The target is a DUF2790 domain-containing protein from Burkholderiales.

Target sequence: MKPIHCLPALLFLASTLAFSGQIKSKDEAIKLAIDAIHKYHLTTLKDECGVADVIEKPSYFEIIVRELHTKNCGGTPETGPRLFNVRVRKHDGQLTSDVYDGTNYKRVDHQLVPAR

Starting nanobody binder, numbered sequentially: QLQLQESGPGLVKPSETLSLTCTVSGGSIINSDYFWGWIRQPPGKGLEWIGHIYYSGNAFYNPSLENRVTISVDTSKNQFSLKLSSVTAADTAVYYCARDHVRLLSGVGDNFDYRGQGTLVTVSS

Predicted starting complex, target first:
Amino acid sequence: MKPIHCLPALLFLASTLAFSGQIKSKDEAIKLAIDAIHKYHLTTLKDECGVADVIEKPSYFEIIVRELHTKNCGGTPETGPRLFNVRVRKHDGQLTSDVYDGTNYKRVDHQLVPAR
Amino acid sequence: QLQLQESGPGLVKPSETLSLTCTVSGGSIINSDYFWGWIRQPPGKGLEWIGHIYYSGNAFYNPSLENRVTISVDTSKNQFSLKLSSVTAADTAVYYCARDHVRLLSGVGDNFDYRGQGTLVTVSS
């Protein structure tokens, strides 16, 4: 059933602001990065075995994805190797990552193939 | 009742090592849910994350600082520490120790910024 609610242009100014794409917080950025990691299968790590750290830069948020070494996840407890970064552009939320070749930042718009 | 308190010298000479300690009270540093970290705010600028450490000794640093920074944990004293080597005037800032929730790839963990009151460290001859 479609909603019957009339949509006056003034009321949809809020929806326009909500979809401006501007990313204003570390929490928003990390959520976008995590969603993309799952959507595009950017890693084979189990969720409990990876952590995401966030660093704010002038024009983007840098999300650093690394291994969390625990009894259940394996690895040396004193280490947490970096896997890849995701950059979330503040202006519009565009995602780039070095996950595809380990060096260059490319738009996150396809699965990592083959999955790791 | 968790409290984080920074301690250490407020004045450091250029080229020397900035050294701070954070004492945790009202809770244990041995906690699988949290990283223990350092952030700073240079005058007139925003907060900059320095790094954090898991109680097991697993540390991770802001790449811009990683060649000069060491974070350590002493679980027997319920403390963690920061050393930043080769300081310059650009390292003048208010330094905060902080508890940061581990952010798993599941998305579990609200960002709960528990931090100390901060301590000004001035780098000056």

All structures and binding outcomes described here are computed, and none is measured.

## Mutant 1

Mutating binder asparagine 58 to serine in CDR2 and leucine 104 to tyrosine in CDR3 makes predicted binding stronger. Asn58 hydrogen-bonds to the target backbone at Thr79 and Gly80, whereas Ser58 bonds at Pro77. The larger Tyr104 keeps the contact with target Glu48 and also reaches Leu68. This mutant becomes the running best.

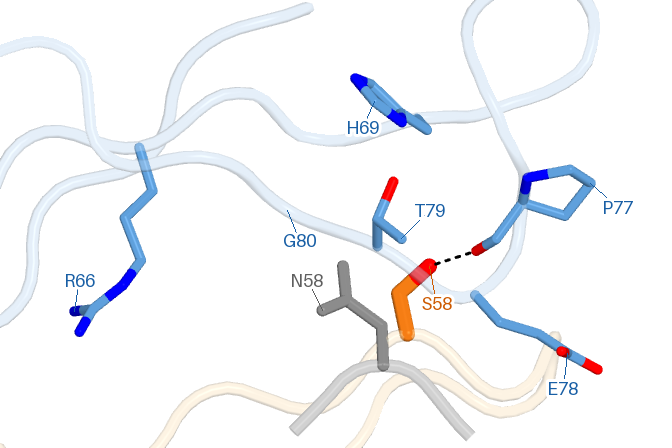
Asparagine 58 to serine near target Pro77, Thr79 and Gly80, with the old side chain gray, the new one orange and target residues blue. Dashes in these pictures mark polar contacts in a single prediction; some don't hold up in repeat predictions, and the text doesn't count them.

## Mutant 2

With tyrosine 54 to phenylalanine in CDR2, plus arginine 103 to tyrosine and valine 108 to isoleucine in CDR3, predicted affinity falls sharply. Phe54 still rests against target Leu68 and Thr70. Tyr103 replaces a salt bridge to target Asp27 with a hydrogen bond, and Ile108 finds no lasting contact that might compensate.

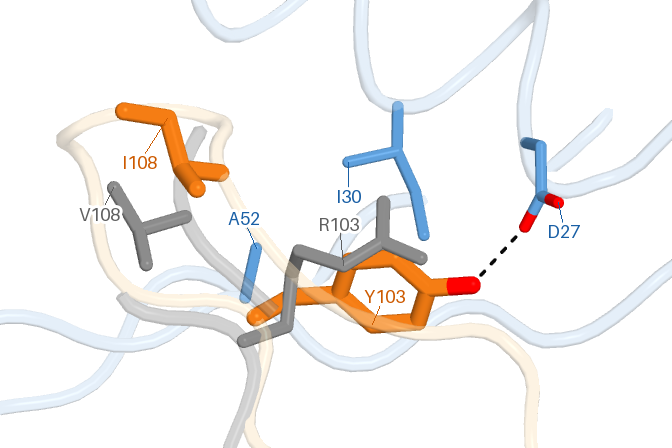
Arginine 103 to tyrosine and valine 108 to isoleucine, with target Asp27, Ile30 and Ala52.

## Mutant 3

Arginine 103 to tyrosine and valine 108 to isoleucine, with Tyr54 retained, come out far behind in the prediction. The salt bridge to target Asp27 again disappears, and the decline evidently does not require a mutation at binder position 54.

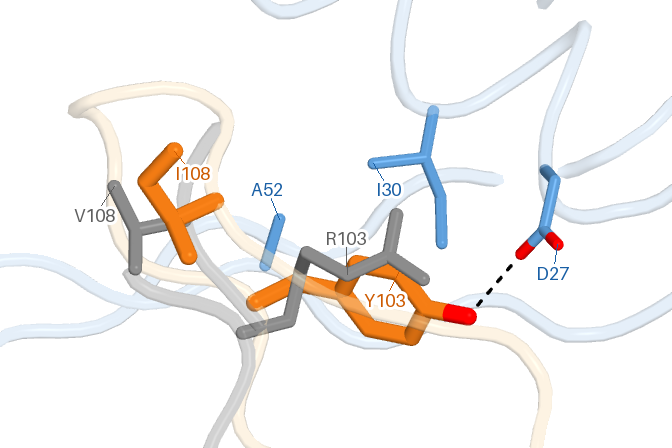
Arginine 103 to tyrosine and valine 108 to isoleucine, with target Asp27 and Ile30.

## Mutant 4

Serine 106 to histidine and glycine 107 to methionine, both in CDR3, are together predicted to be deleterious. His106 extends the contact with target Asp47 to Glu48, while Met107, like glycine, only grazes target Ile34. The contacts do not explain the decline.

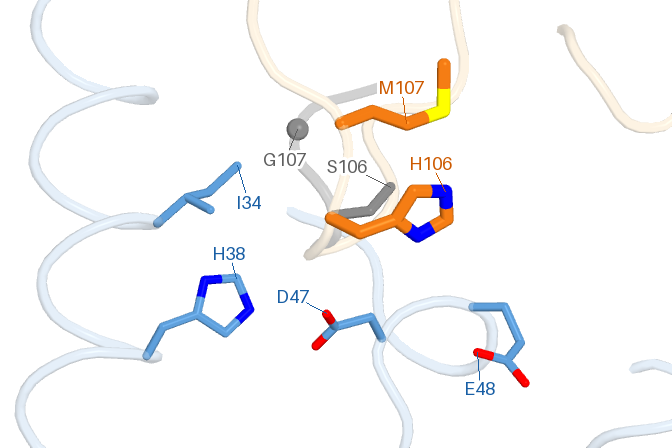
Serine 106 to histidine and glycine 107 to methionine, near target Ile34, Asp47 and Glu48.

## Mutant 5

When arginine 103 to tyrosine is paired with serine 106 to glycine, predicted binding is weaker. Tyr103 gives up the charge pairing with target Asp27, and Gly106, lacking a side chain, loses most of the contact with target Asp47. Either loss could contribute.

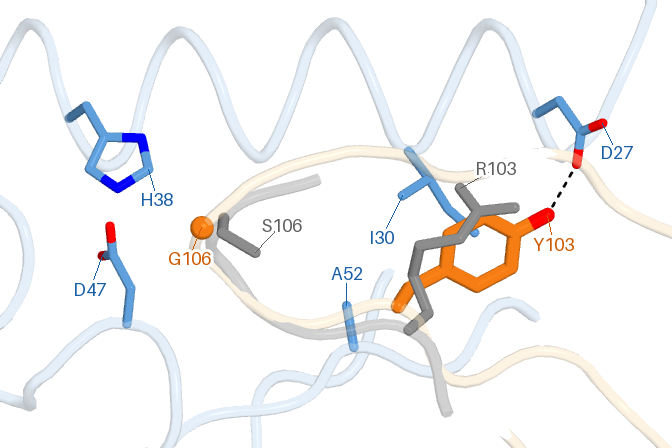
Arginine 103 to tyrosine and serine 106 to glycine, near target Asp27 and Asp47.

## Mutant 6

This mutant combines phenylalanine 35 to arginine in CDR1, tyrosine 54 to arginine and serine 106 to threonine. Predicted affinity falls steeply, and no reliable binding geometry emerges. Phe35 lies against target Val51 and Leu68 in the running best, and Tyr54 against Leu68 and Thr70. Charged side chains probably suit this largely nonpolar patch poorly, although Thr106 may also matter.

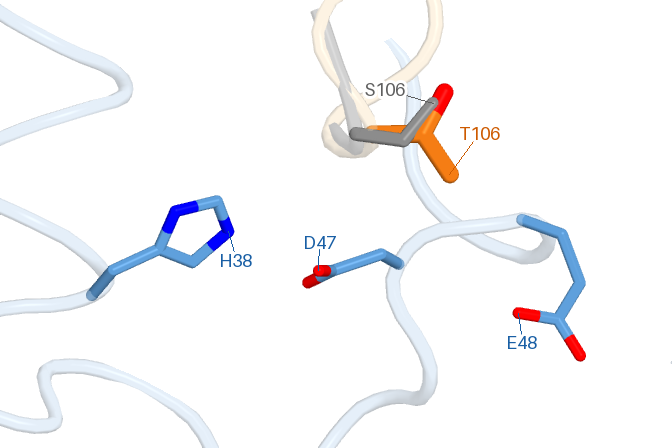
Serine 106 to threonine, with target His38, Asp47 and Glu48.

## Mutant 7

Phenylalanine 60 to aspartate in CDR2, with tyrosine 104 to isoleucine, leaves predicted binding much weaker and the binder's placement uncertain. The mutations remove one ring from target Arg66, Leu68 and Gly80 and another from Glu48 and Leu68. The smaller replacements plausibly cover these surfaces less well, and aspartate is costly to bury.

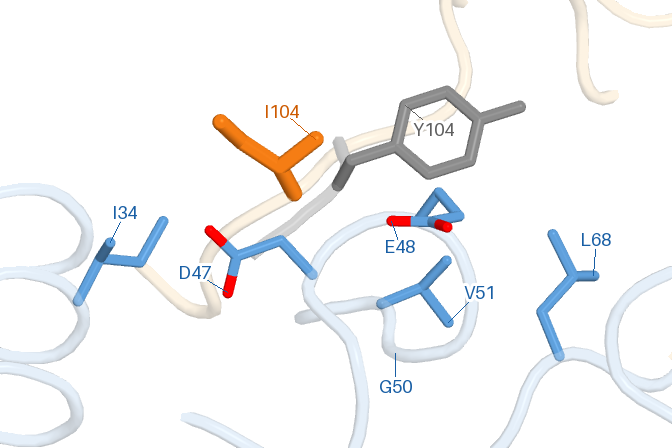
Tyrosine 104 to isoleucine, overlaid on the earlier design's pose, near target Glu48 and Leu68.

## Mutant 8

Tyrosine 54 to phenylalanine with arginine 103 to glutamate is predicted to be strongly deleterious. The complex cannot be modelled with confidence. Since Phe54 preserves its contacts in mutant 2, the likelier cause is Glu103, which would bring a negative charge up to target Asp27.

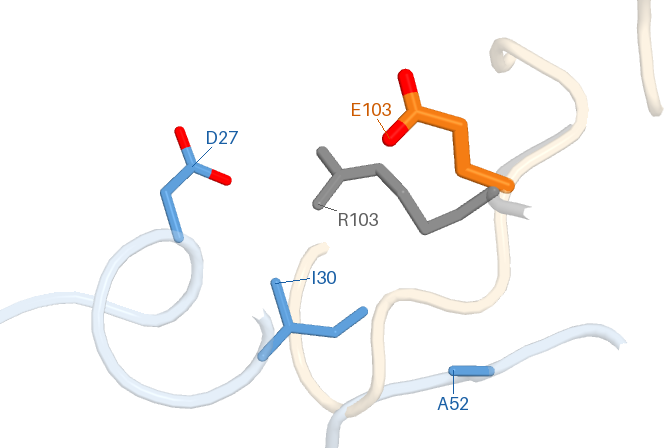
Arginine 103 to glutamate, overlaid on the earlier design's pose, near target Asp27 and Ile30.

## Mutant 9

Mutating phenylalanine 60 to tyrosine and tyrosine 104 to leucine puts the design behind in the prediction. Tyr60 keeps target Arg66 but loses Leu68 and Gly80, while Leu104 keeps target Glu48 but also loses Leu68. Poorer coverage of that hydrophobic side chain may be responsible.

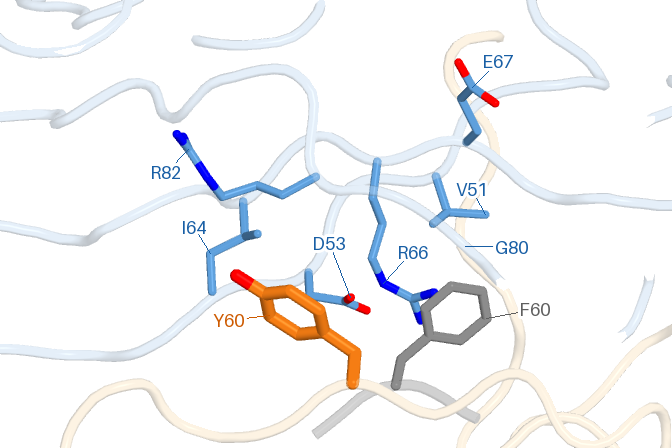
Phenylalanine 60 to tyrosine, with target Asp53, Arg66 and Gly80.

## Mutant 10

With serine 56 to threonine in CDR2 and aspartate 100 to glutamate in CDR3, predicted affinity rises. Ser56 only brushes target Pro77, whereas Thr56, with its extra methyl group, sits against it and hydrogen-bonds to its backbone. Neither Asp100 nor Glu100 steadily contacts the target, but binder Val102 now meets target Val51, so an indirect effect on CDR3 is possible. Both mutations enter the running best.

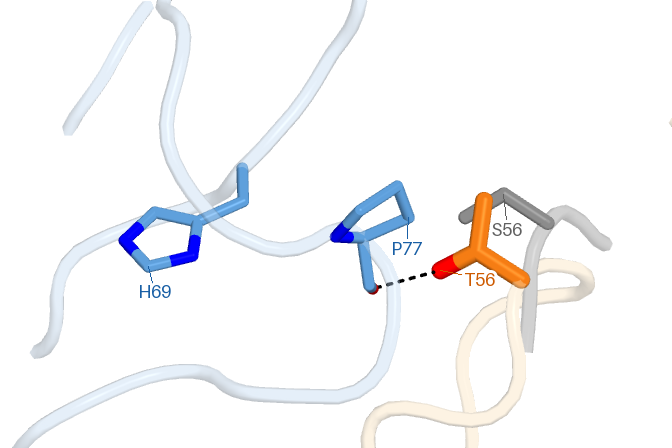
Serine 56 to threonine, near target His69 and Pro77.

## Mutant 11

Reverting serine 58 to asparagine makes predicted binding weaker. Asn58 gains a backbone hydrogen bond with target Pro77 but loses the bond to Gly80, and binder Thr56 loses its hold on Pro77. The smaller serine appears to let both binder positions engage this target loop together.

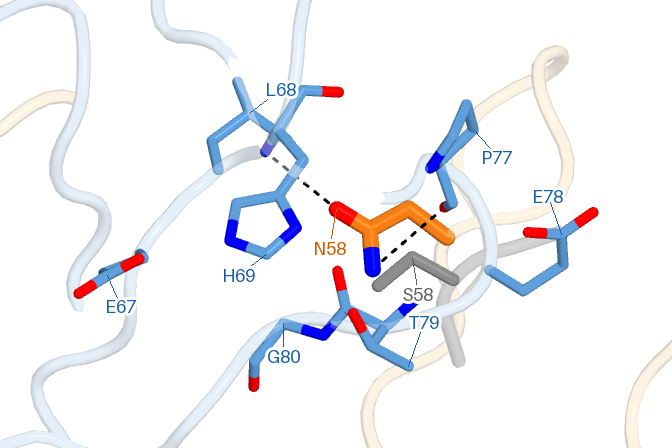
Serine 58 to asparagine, beside target Pro77 through Gly80.

## Mutant 12

Arginine 103 to leucine with glycine 107 to phenylalanine comes out far behind in the prediction. Leu103 retains the backbone hydrogen bond with target Ala52 but loses Asp27 and Ile30. Phe107 merely skims target Ile34, apparently offering little in return.

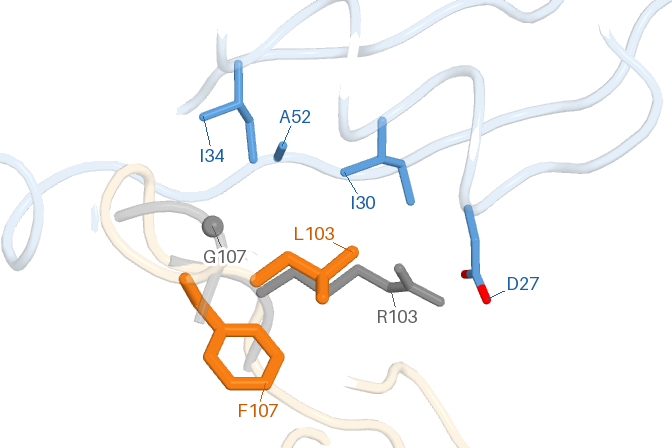
Arginine 103 to leucine and glycine 107 to phenylalanine, with target Asp27, Ile30 and Ile34.

## Mutant 13

Tyrosine 54 to phenylalanine, arginine 103 to tyrosine and valine 108 to isoleucine are now combined with Thr56 and Glu100. Predicted binding is stronger, and all three join the running best. Phe54 keeps target Leu68 and Thr70, while Tyr103 hydrogen-bonds to target Asp27 and lies against Asp27, Ile30 and Ala52. Unlike valine, Ile108 settles onto the target helix at Asp27, Ile30 and Lys31.

The same mutations are predicted to be strongly deleterious in mutant 2, where Ile108 makes no steady contact. Thr56, Glu100 or both may position CDR3 so that the new packing outweighs the lost salt bridge.

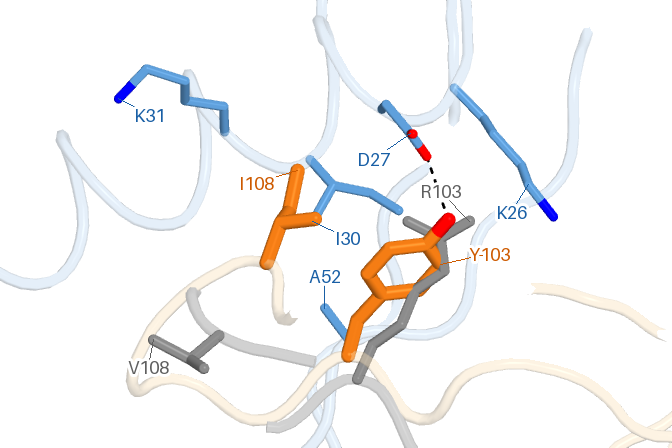
Arginine 103 to tyrosine and valine 108 to isoleucine, with target Asp27, Ile30 and Lys31.

## Mutant 14

Histidine 101 to proline in CDR3 is predicted to be beneficial and is carried forward. Neither residue holds a contact with the target, so the interface offers no explanation. Proline restricts the backbone and may stabilize the loop's bound shape.

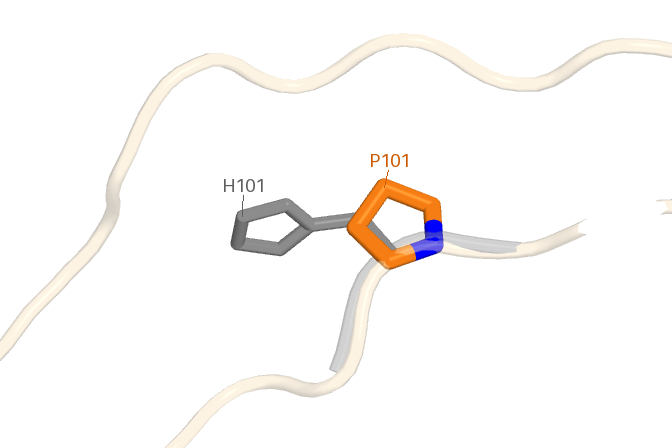
Histidine 101 to proline, with no target residue near enough to draw.

## Mutant 15

Aspartate 113 to glycine in CDR3 is predicted to be roughly neutral, and the running best keeps Asp113. The mutation removes a salt bridge to target Lys26, and binder Tyr103 loses its packing against target Ala52. That charge pair seems to contribute little.

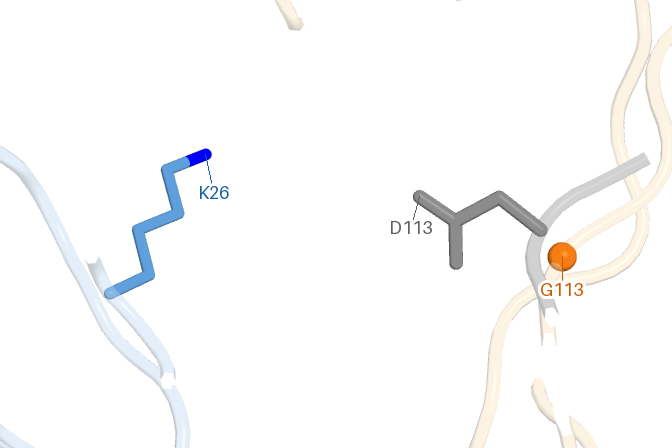
Aspartate 113 to glycine, beside target Lys26.

## Mutant 16

After mutation of phenylalanine 54 to tyrosine and leucine 105 to aspartate, predicted affinity falls sharply, and no dependable pose remains. In the running best, CDR3's Leu105 nestles against target Asp47, Gly50, Val51 and Val65, while its backbone hydrogen-bonds to His38, Asp47 and Gly50. Earlier designs accommodate Tyr54, so the probable cause is a negative charge in this partly hydrophobic site next to Asp47.

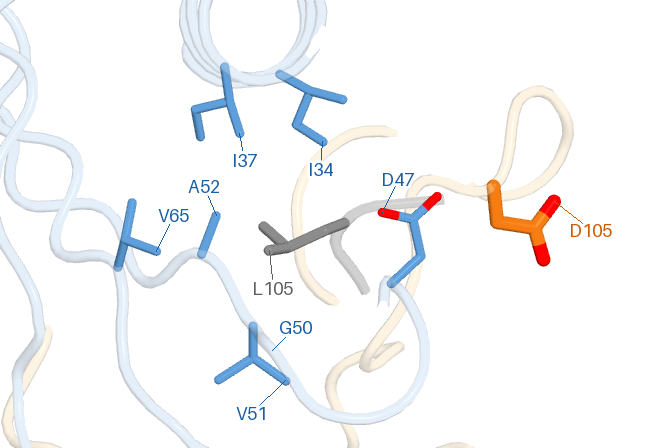
Leucine 105 to aspartate, overlaid on the earlier design's pose, near target Asp47, Val51 and Val65.

## What the predictions favor

The best design overall is mutant 14, whose predicted binding is much stronger than that of the starting nanobody. It differs from the start by Phe54, Thr56, Ser58, Glu100, Pro101, Tyr103, Tyr104 and Ile108.

Final sequence: QLQLQESGPGLVKPSETLSLTCTVSGGSIINSDYFWGWIRQPPGKGLEWIGHIFYTGSAFYNPSLENRVTISVDTSKNQFSLKLSSVTAADTAVYYCAREPVYYLSGIGDNFDYRGQGTLVTVSS

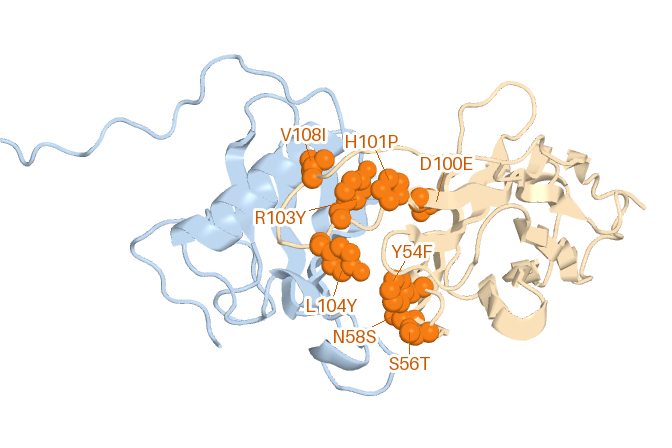
The final complex, with the target pale blue, the binder pale orange and side chains that differ from the start as orange spheres.

In CDR3, the predictions favor leucine at 105 against target Val51 and Val65, tyrosine at 104 across Glu48 and Leu68, and serine at 106 beside Asp47. Position 103 does best with a partner for target Asp27: either arginine, or tyrosine in a design where Ile108 also reaches the helix. Proline is favored at 101 despite lacking steady target contact.

In CDR2, they favor an aromatic ring at 54 over target Leu68 and Thr70, and phenylalanine at 60 against Asp53, Ile55 and Ile64. Small hydroxyl-bearing residues at 56 and 58 suit the backbone of the target's Pro77 loop. Binder His52 bonds to target Asp53, and framework Trp49 and Pro63 cover target Ile55, though these positions are untested.

The predictions disfavor mutants that put charge at binder positions 35, 54, 60 or 105, glutamate or leucine at 103, or bulk at 107. Each of these warnings rests on combined mutations, and a combination that falls behind in one background can come out ahead in another.